Substitutions in a minibinder against a predicted thioesterase

The target is a predicted thioesterase from Actinomycetes.

Target sequence: MTALEPGLTAAETHTVTEVDTALAVGSGDVPVLATPRLLAWMEAVTVAAVDDALADGDTTVGTRVEVDHVAASPLGALVEVRGELTSVDGRALRFSVVALGADGEPVGRATVTRAVVGRERFLARWAQAG

Starting binder sequence: GTVILTREDADDYLDALSVFIVNNDPNSRDVKQAREVFNDLDAAYKAAPGNRVIVKGELSGEEIRAIMERAMAYFEAIMAGGPDVKISPQ

In silico complex, binder last:
Amino acid sequence: MTALEPGLTAAETHTVTEVDTALAVGSGDVPVLATPRLLAWMEAVTVAAVDDALADGDTTVGTRVEVDHVAASPLGALVEVRGELTSVDGRALRFSVVALGADGEPVGRATVTRAVVGRERFLARWAQAG
Amino acid sequence: GTVILTREDADDYLDALSVFIVNNDPNSRDVKQAREVFNDLDAAYKAAPGNRVIVKGELSGEEIRAIMERAMAYFEAIMAGGPDVKISPQ
Repeated sequence: MTALEPGLTAAETHTVTEVDTALAVGSGDVPVLATPRLLAWMEAVTVAAVDDALADGDTTVGTRVEVDHVAASPLGALVEVRGELTSVDGRALRFSVVALGADGEPVGRATVTRAVVGRERFLARWAQAG
Repeated sequence: GTVILTREDADDYLDALSVFIVNNDPNSRDVKQAREVFNDLDAAYKAAPGNRVIVKGELSGEEIRAIMERAMAYFEAIMAGGPDVKISPQ
């Protein structure tokens, strides 16, 4: 059993494919990694970082993302995304996320906040509105 | 003052207060008040023997409820519009 405490981490490496590009996603007109796709990858590692530490019946929902996308990643580039839980404050979790290219140079940085919620309670309250 | 809540409502307000606190300026009066209400509500929630959560604090019941409702409105806006996202250019 893993405690929900600062220091939890996860990492994932991605290769930029055609469907990941700004051109394909509609967020730009060039075939480089789309910012919304990088954001999705960054959020995914925050989910992974705490998954084993959540109580049965709990999940997390994203509430805030602040991201700097600082380098273009062309088709075929490797992007490593690393996330770390940096604080637990009530039911809110704050993460630091970095994305690095194959050469170790920064591609992006983010601060991500997630809220721990009961899965069934959350779905009952919010899913019907949407 | 005193506010009486169901366990479900208390749970929802704890979610909302947590999000409000971490996403806003920790030095603001609003966040300081939200944190005070969160601490009182969390303690009452954990201590409650059943479905009735009795929150007592130095603020009036009206003020406590207003703070909780503001946090809830903030959380509802996030759930309706997605997370608050700030992106810097490539």

All structures and binding effects described here are computed, and none has been measured.

What effect does I87D have on the binding of the starting design, the first parent? Predicted binding suffers. Ile87, on binder strand 3, rests against the target's Thr35 and Val67, while the Asp87 variant cannot be placed reliably on the target. A short, charged side chain is probably a poor replacement in this largely nonpolar contact. The parent is kept.

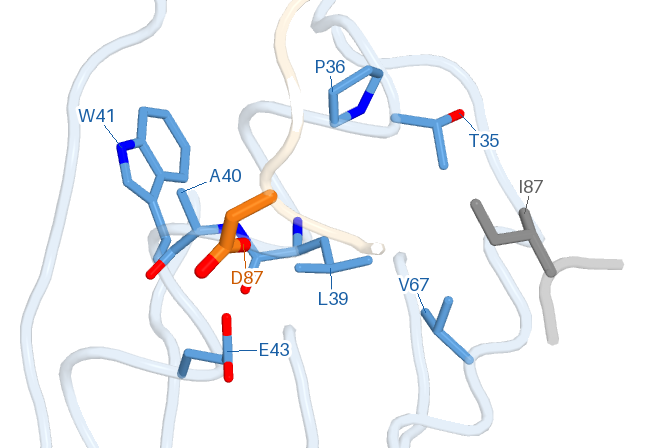
I87D laid onto the parent's pose, with the old side chain gray, the new one orange and target residues, including Thr35, Leu39 and Val67, blue. Throughout, dashed lines are the polar contacts of just the one model drawn; only those that persist from model to model count as bonds in the text.

Following S18W, how does the binder compare with the parent? It is predicted to bind far worse. Ser18 in binder helix 1 lies against target Arg91 and hydrogen bonds to its backbone. No dependable complex emerges with tryptophan, which lacks the hydroxyl and may be too bulky to sit so near the target's main chain. Ser18 stays.

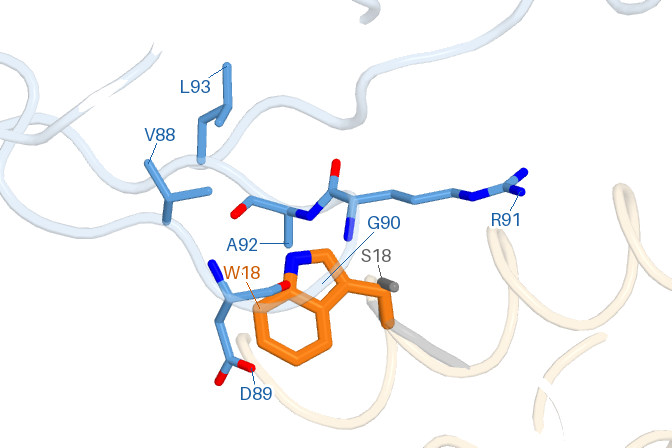
S18W overlaid on the parent's pose, beside target residues Val88 to Leu93.

Does L14R help, hurt or make no difference? It hurts predicted binding greatly and is dropped. Leu14 in binder helix 1 also leans on target Arg91. The variant's position is uncertain, so its contacts are unknown, but exchanging a nonpolar neighbour of Arg91 for another positive charge plausibly causes repulsion.

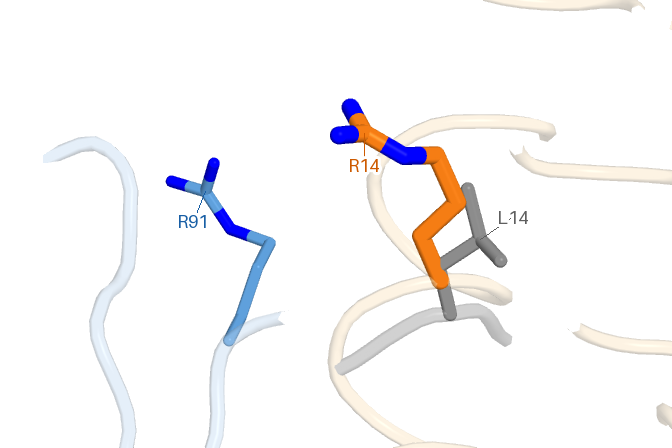
L14R with target Arg91.

What does N23Q do to binding? Predicted binding improves. Asn23 in binder helix 1 touches target Arg64 and hydrogen bonds to it through its own backbone. Gln23 keeps these contacts, adds a hydrogen bond to target Thr63 and packs against both Thr63 and Thr113. The extra methylene seems to bring the amide within reach of the target's strands. This variant becomes the parent.

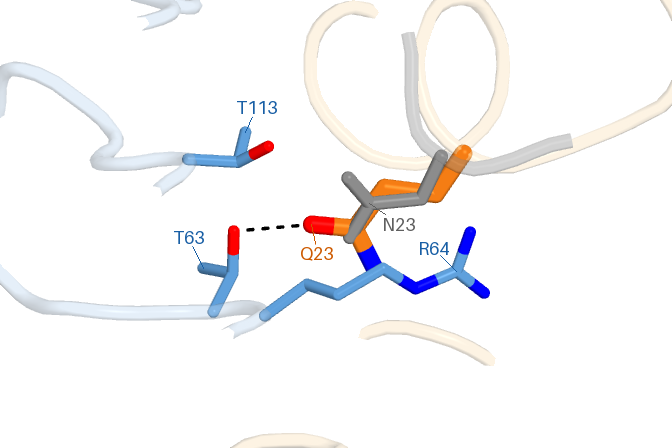
N23Q with target Thr63, Arg64 and Thr113.

After F38L, how does the binder stand against the parent? It is expected to bind less well. The ring of Phe38, in binder helix 2, covers Gly90 in a target loop, whereas leucine only grazes neighbouring Asp89. Glycine leaves its backbone exposed, which may suit a broad, flat ring. Binder Ser18 picks up contact with Gly90, but binder Glu76 loses touch with target Trp126. Phe38 is retained.

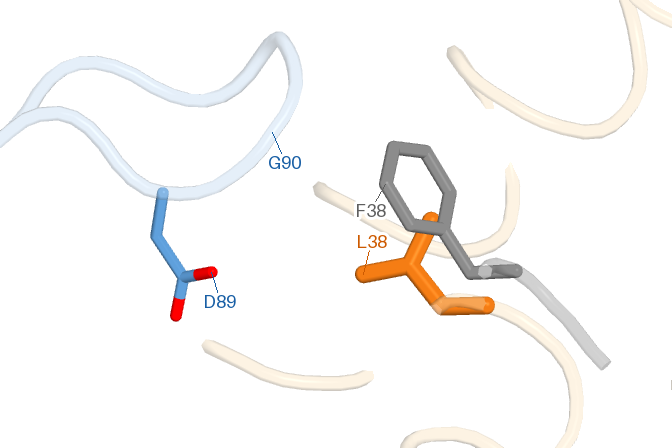
F38L with target Asp89 and Gly90.

Are D11W and S88R together helpful, harmful or neutral? They harm computed binding. Asp11 in binder helix 1 holds target Arg91 through a salt bridge and a backbone hydrogen bond, while tryptophan merely lies against it. On binder strand 3, Arg88 keeps the backbone pairing with target Val67 and trades serine's hydrogen bond to target Asp68 for a salt bridge. The loss at Arg91 may outweigh that new charge pair, though this step cannot separate the substitutions. Neither is kept.

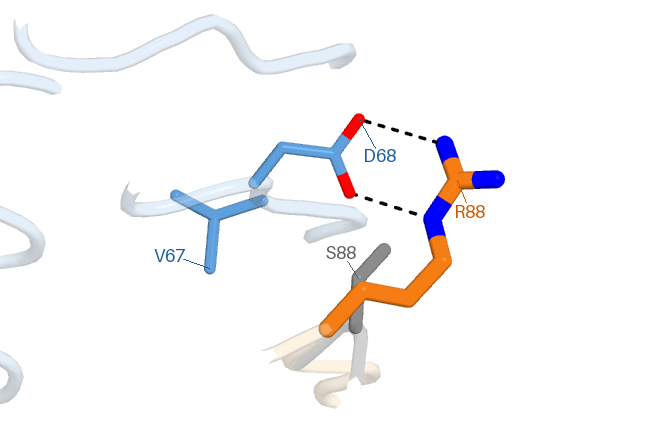
S88R with target Val67 and Asp68.

How do E8D and P89A together affect binding? Modelled binding improves. In binder helix 1, Asp8 still touches target Arg121 but lacks the salt bridge that Glu8 makes in the parent. On binder strand 3, Pro89 has no lasting target contact, while Ala89 brushes target His69, and binder Gln90 gains backbone pairing with that histidine. Removing proline may let the strand pair further along the target, although neither substitution is tested alone. Both pass into the new parent.

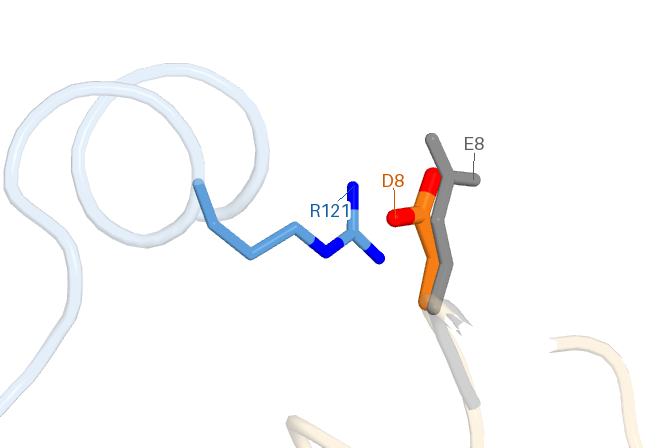
E8D with target Arg121.

Following Q23N, how does the binder compare with the parent? It is predicted to bind worse. Returning to asparagine gives up the hydrogen bond to target Thr63 and the packing against Thr63 and Thr113, which supports the idea that reach matters here. Elsewhere, binder Asp11 gains a salt bridge to target Arg121, and binder Lys86 comes near the like charge of target Arg64. Gln23 stays.

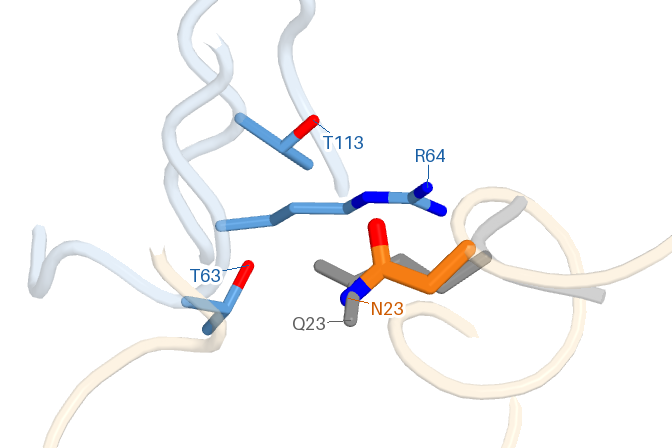
Q23N with target Thr63, Arg64 and Thr113.

Does F38Y help, hurt or change little? It is about neutral for predicted binding. Tyrosine covers target Gly90 as phenylalanine does, although binder Pro83 loses contact with target Gly62. Set beside the leucine result, this suggests that the aromatic ring is what counts and that the hydroxyl adds little. The parent is unchanged.

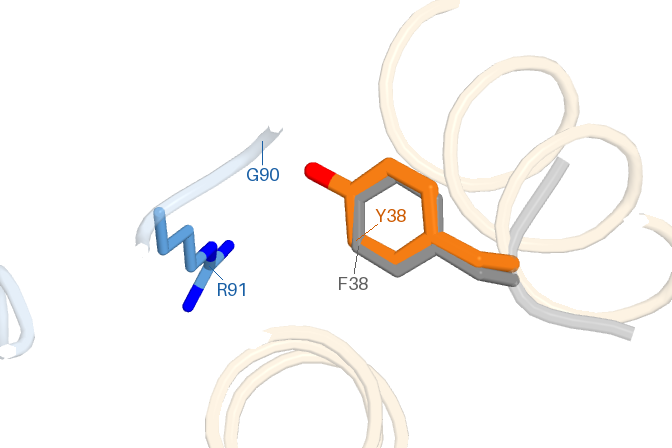
F38Y with target Gly90 and Arg91.

What is the effect of M79F? Computed binding is essentially unaltered. Met79 in binder helix 3 sits on a hydrophobic patch formed by target Val61, Phe122 and Trp126. Phenylalanine keeps Val61 and Phe122 but misses Trp126. Binder Asp8 gains a salt bridge to target Arg121 and binder Asp15 meets target Val117, while binder Pro83 leaves target Gly62. The patch appears to accept different nonpolar shapes, and Met79 remains.

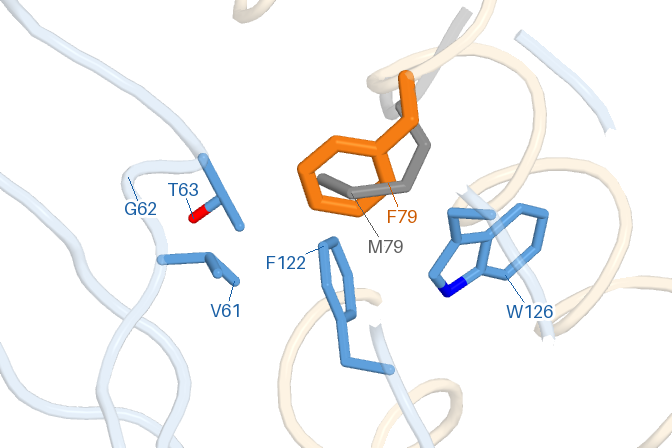
M79F with target residues including Val61, Phe122 and Trp126.

With D15S, how does the binder measure up to the parent? It is predicted to bind far better. Asp15 in binder helix 1 forms a salt bridge with target Arg91. Serine instead nestles against Arg91 and hydrogen bonds to the backbone of target Val116. Binder Asp8 and Asp11 both gain salt bridges to target Arg121, though binder Gln23 slips off target Thr113. A small, neutral side chain may let the helix seat more snugly, so a salt bridge need not be the best use of a position. This variant becomes the parent.

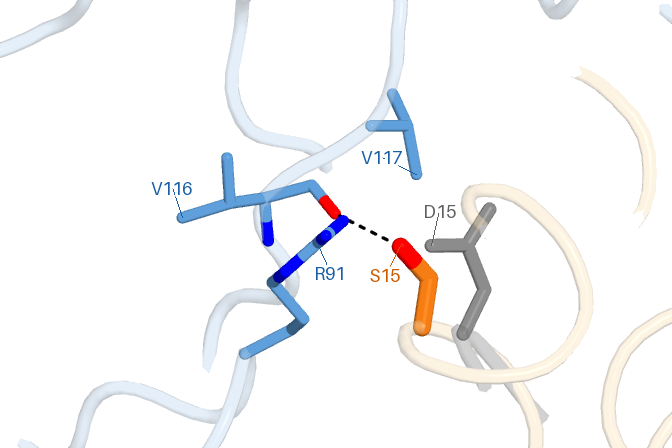
D15S with target Arg91, Val116 and Val117.

Is E76D a gain, a loss or neither? Neither, by prediction. Glu76 in binder helix 3 pairs with the charge of target Arg125 and touches target Trp126. The shorter aspartate loses Trp126 but keeps the salt bridge and rests against Arg125, as binder Met72 now does too. Side-chain length seems to matter little while that charge pair survives. Glu76 is kept.

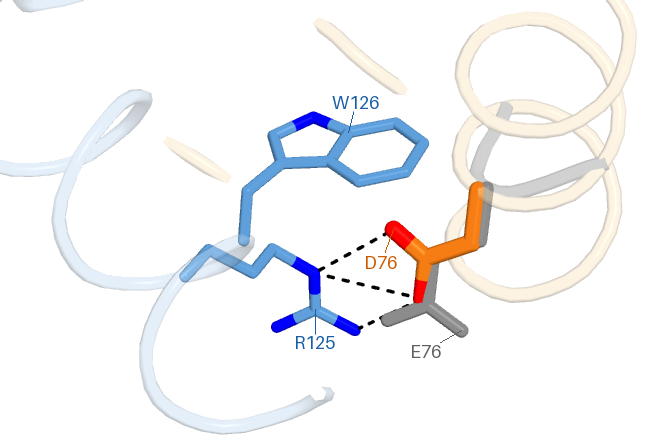
E76D with target Arg125 and Trp126.

What do D11N and F75Y together do to binding? Predicted binding suffers. Binder Asn11 can hydrogen bond to target Arg91 but gives up aspartate's salt bridges to Arg91 and Arg121, and binder Asp9 replaces Asp8 as a partner of Arg121. In binder helix 3, Phe75 packs against target Val61, Ala115 and Val117, whereas tyrosine only skims these and Phe122. The lost charge, a hydroxyl on a nonpolar surface, or both could be responsible. The pair is discarded.

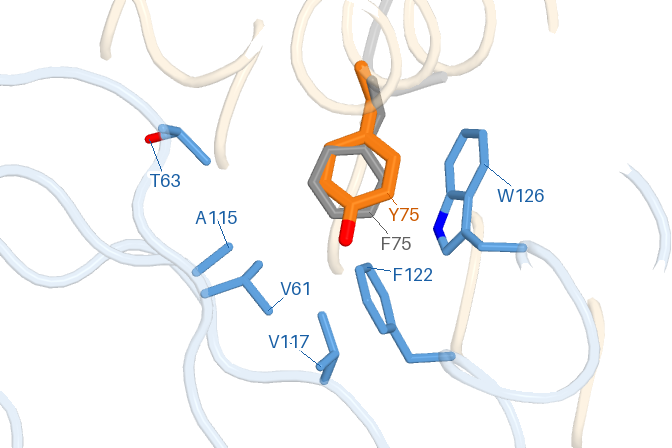
F75Y with target residues including Val61, Ala115, Val117 and Phe122.

Following D11N and L14D, how does the binder compare with the parent? It is expected to bind worse. Binder Asn11 again hydrogen bonds to target Arg91 without the salt bridges, and binder Asp8 loses its own bridge to target Arg121. Binder Asp14 touches Arg91 as leucine does but forms no salt bridge, so moving the acid along the helix apparently does not replace Asp11. The share of each substitution is unknown, and neither is carried forward.

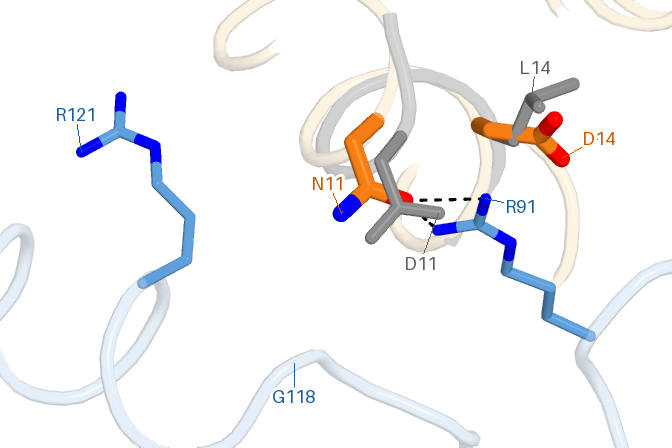
D11N and L14D with target Arg91, Gly118 and Arg121.

Does K46E help, hurt or leave things as they are? Its computed effect is about neutral. Neither lysine nor glutamate at this position in binder helix 2 makes a persistent contact with the target, which probably explains why even a charge reversal matters so little. The parent stands.

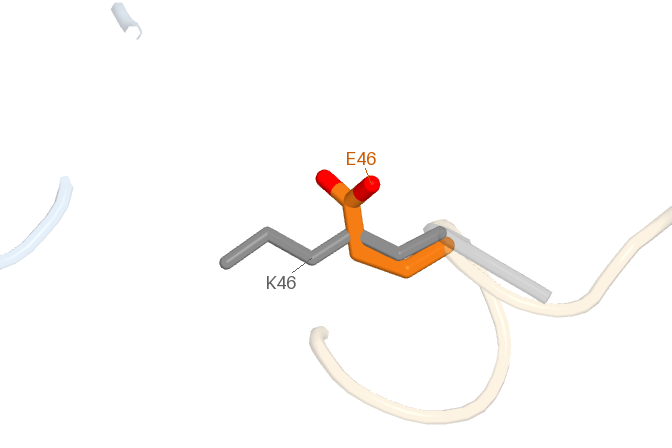
K46E, with no target residue near enough to be drawn.

How does binding respond to S15T and A80K? Predicted binding stays about the same. Binder Thr15 preserves serine's contact with target Arg91 and its hydrogen bond to the backbone of target Val116, suggesting that either small hydroxyl side chain can serve. Position 80 in binder helix 3 has no stable target contact as alanine or lysine. Binder Phe75 loses its contact with target Val117. Neither substitution is adopted.

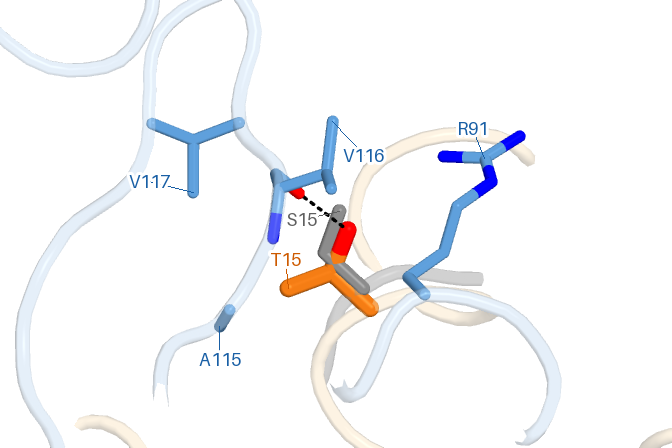
S15T with target Arg91, Ala115, Val116 and Val117.

After M79I and I87E, how does the binder compare with the parent? It is predicted to bind comparably, and the parent is kept. Binder Ile79 holds target Phe122 and Trp126 but not Val61, and binder Glu87 holds target Thr35 but not Val67. Binder Ser88 and Gln90 lose their backbone pairing with target His69, while binder Phe75 gains contact with target Thr63. The contacts do not explain why these losses cost so little. Glutamate's longer chain might preserve some packing that aspartate at position 87 cannot, but the parents differ and I87E is not tested alone.

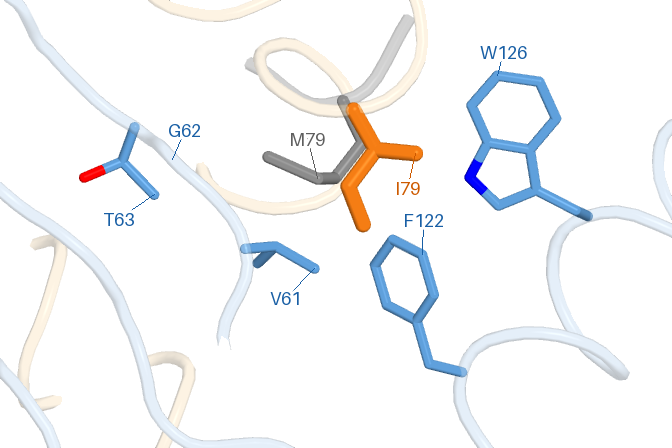
M79I with target residues including Val61, Phe122 and Trp126.

The best design in the series carries E8D, D15S, N23Q and P89A. It is predicted to bind far better than the starting design, and its interface is modelled with confidence.

Its sequence: GTVILTRDDADDYLSALSVFIVQNDPNSRDVKQAREVFNDLDAAYKAAPGNRVIVKGELSGEEIRAIMERAMAYFEAIMAGGPDVKISAQ

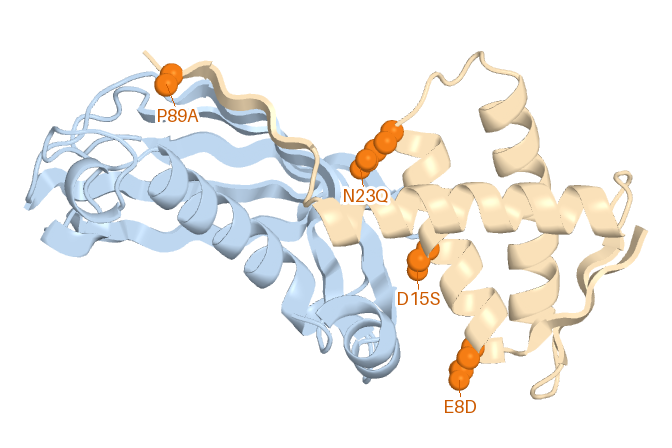
The whole final complex, with the target pale blue, the binder pale orange and the side chains that differ from the start shown as orange spheres.

The predictions favor a binder whose helix 1 fits closely against target Arg91 and offers acids at positions 8, 11 and 12 to target Arg121. Binder Asp11 reaches both arginines, and every variant lacking it fares worse, although each also carries another substitution. Small hydroxyl side chains that bond to the target's backbone suit binder positions 15 and 18, with serine or apparently threonine at 15 and serine at 18. Leucine is favored at 14, and glutamine at 23, where it reaches target Thr63.

Elsewhere on the binder, the predictions favor an aromatic ring at 38 over target Gly90, and phenylalanine at 75 with a sizeable nonpolar residue at 79 on the hydrophobic surface around target Val61. Either acid serves at 76, opposite target Arg125. Binder strand 3 pairs its backbone with the target from Thr63 to His69, with isoleucine at 87 and, perhaps helpfully, no proline at 89. The choices to avoid are arginine at 14, aspartate at 15 or 87, tryptophan at 18, asparagine at 23 and leucine at 38. Aspartate at 14 and tyrosine at 75 also call for caution, though they are seen only alongside D11N.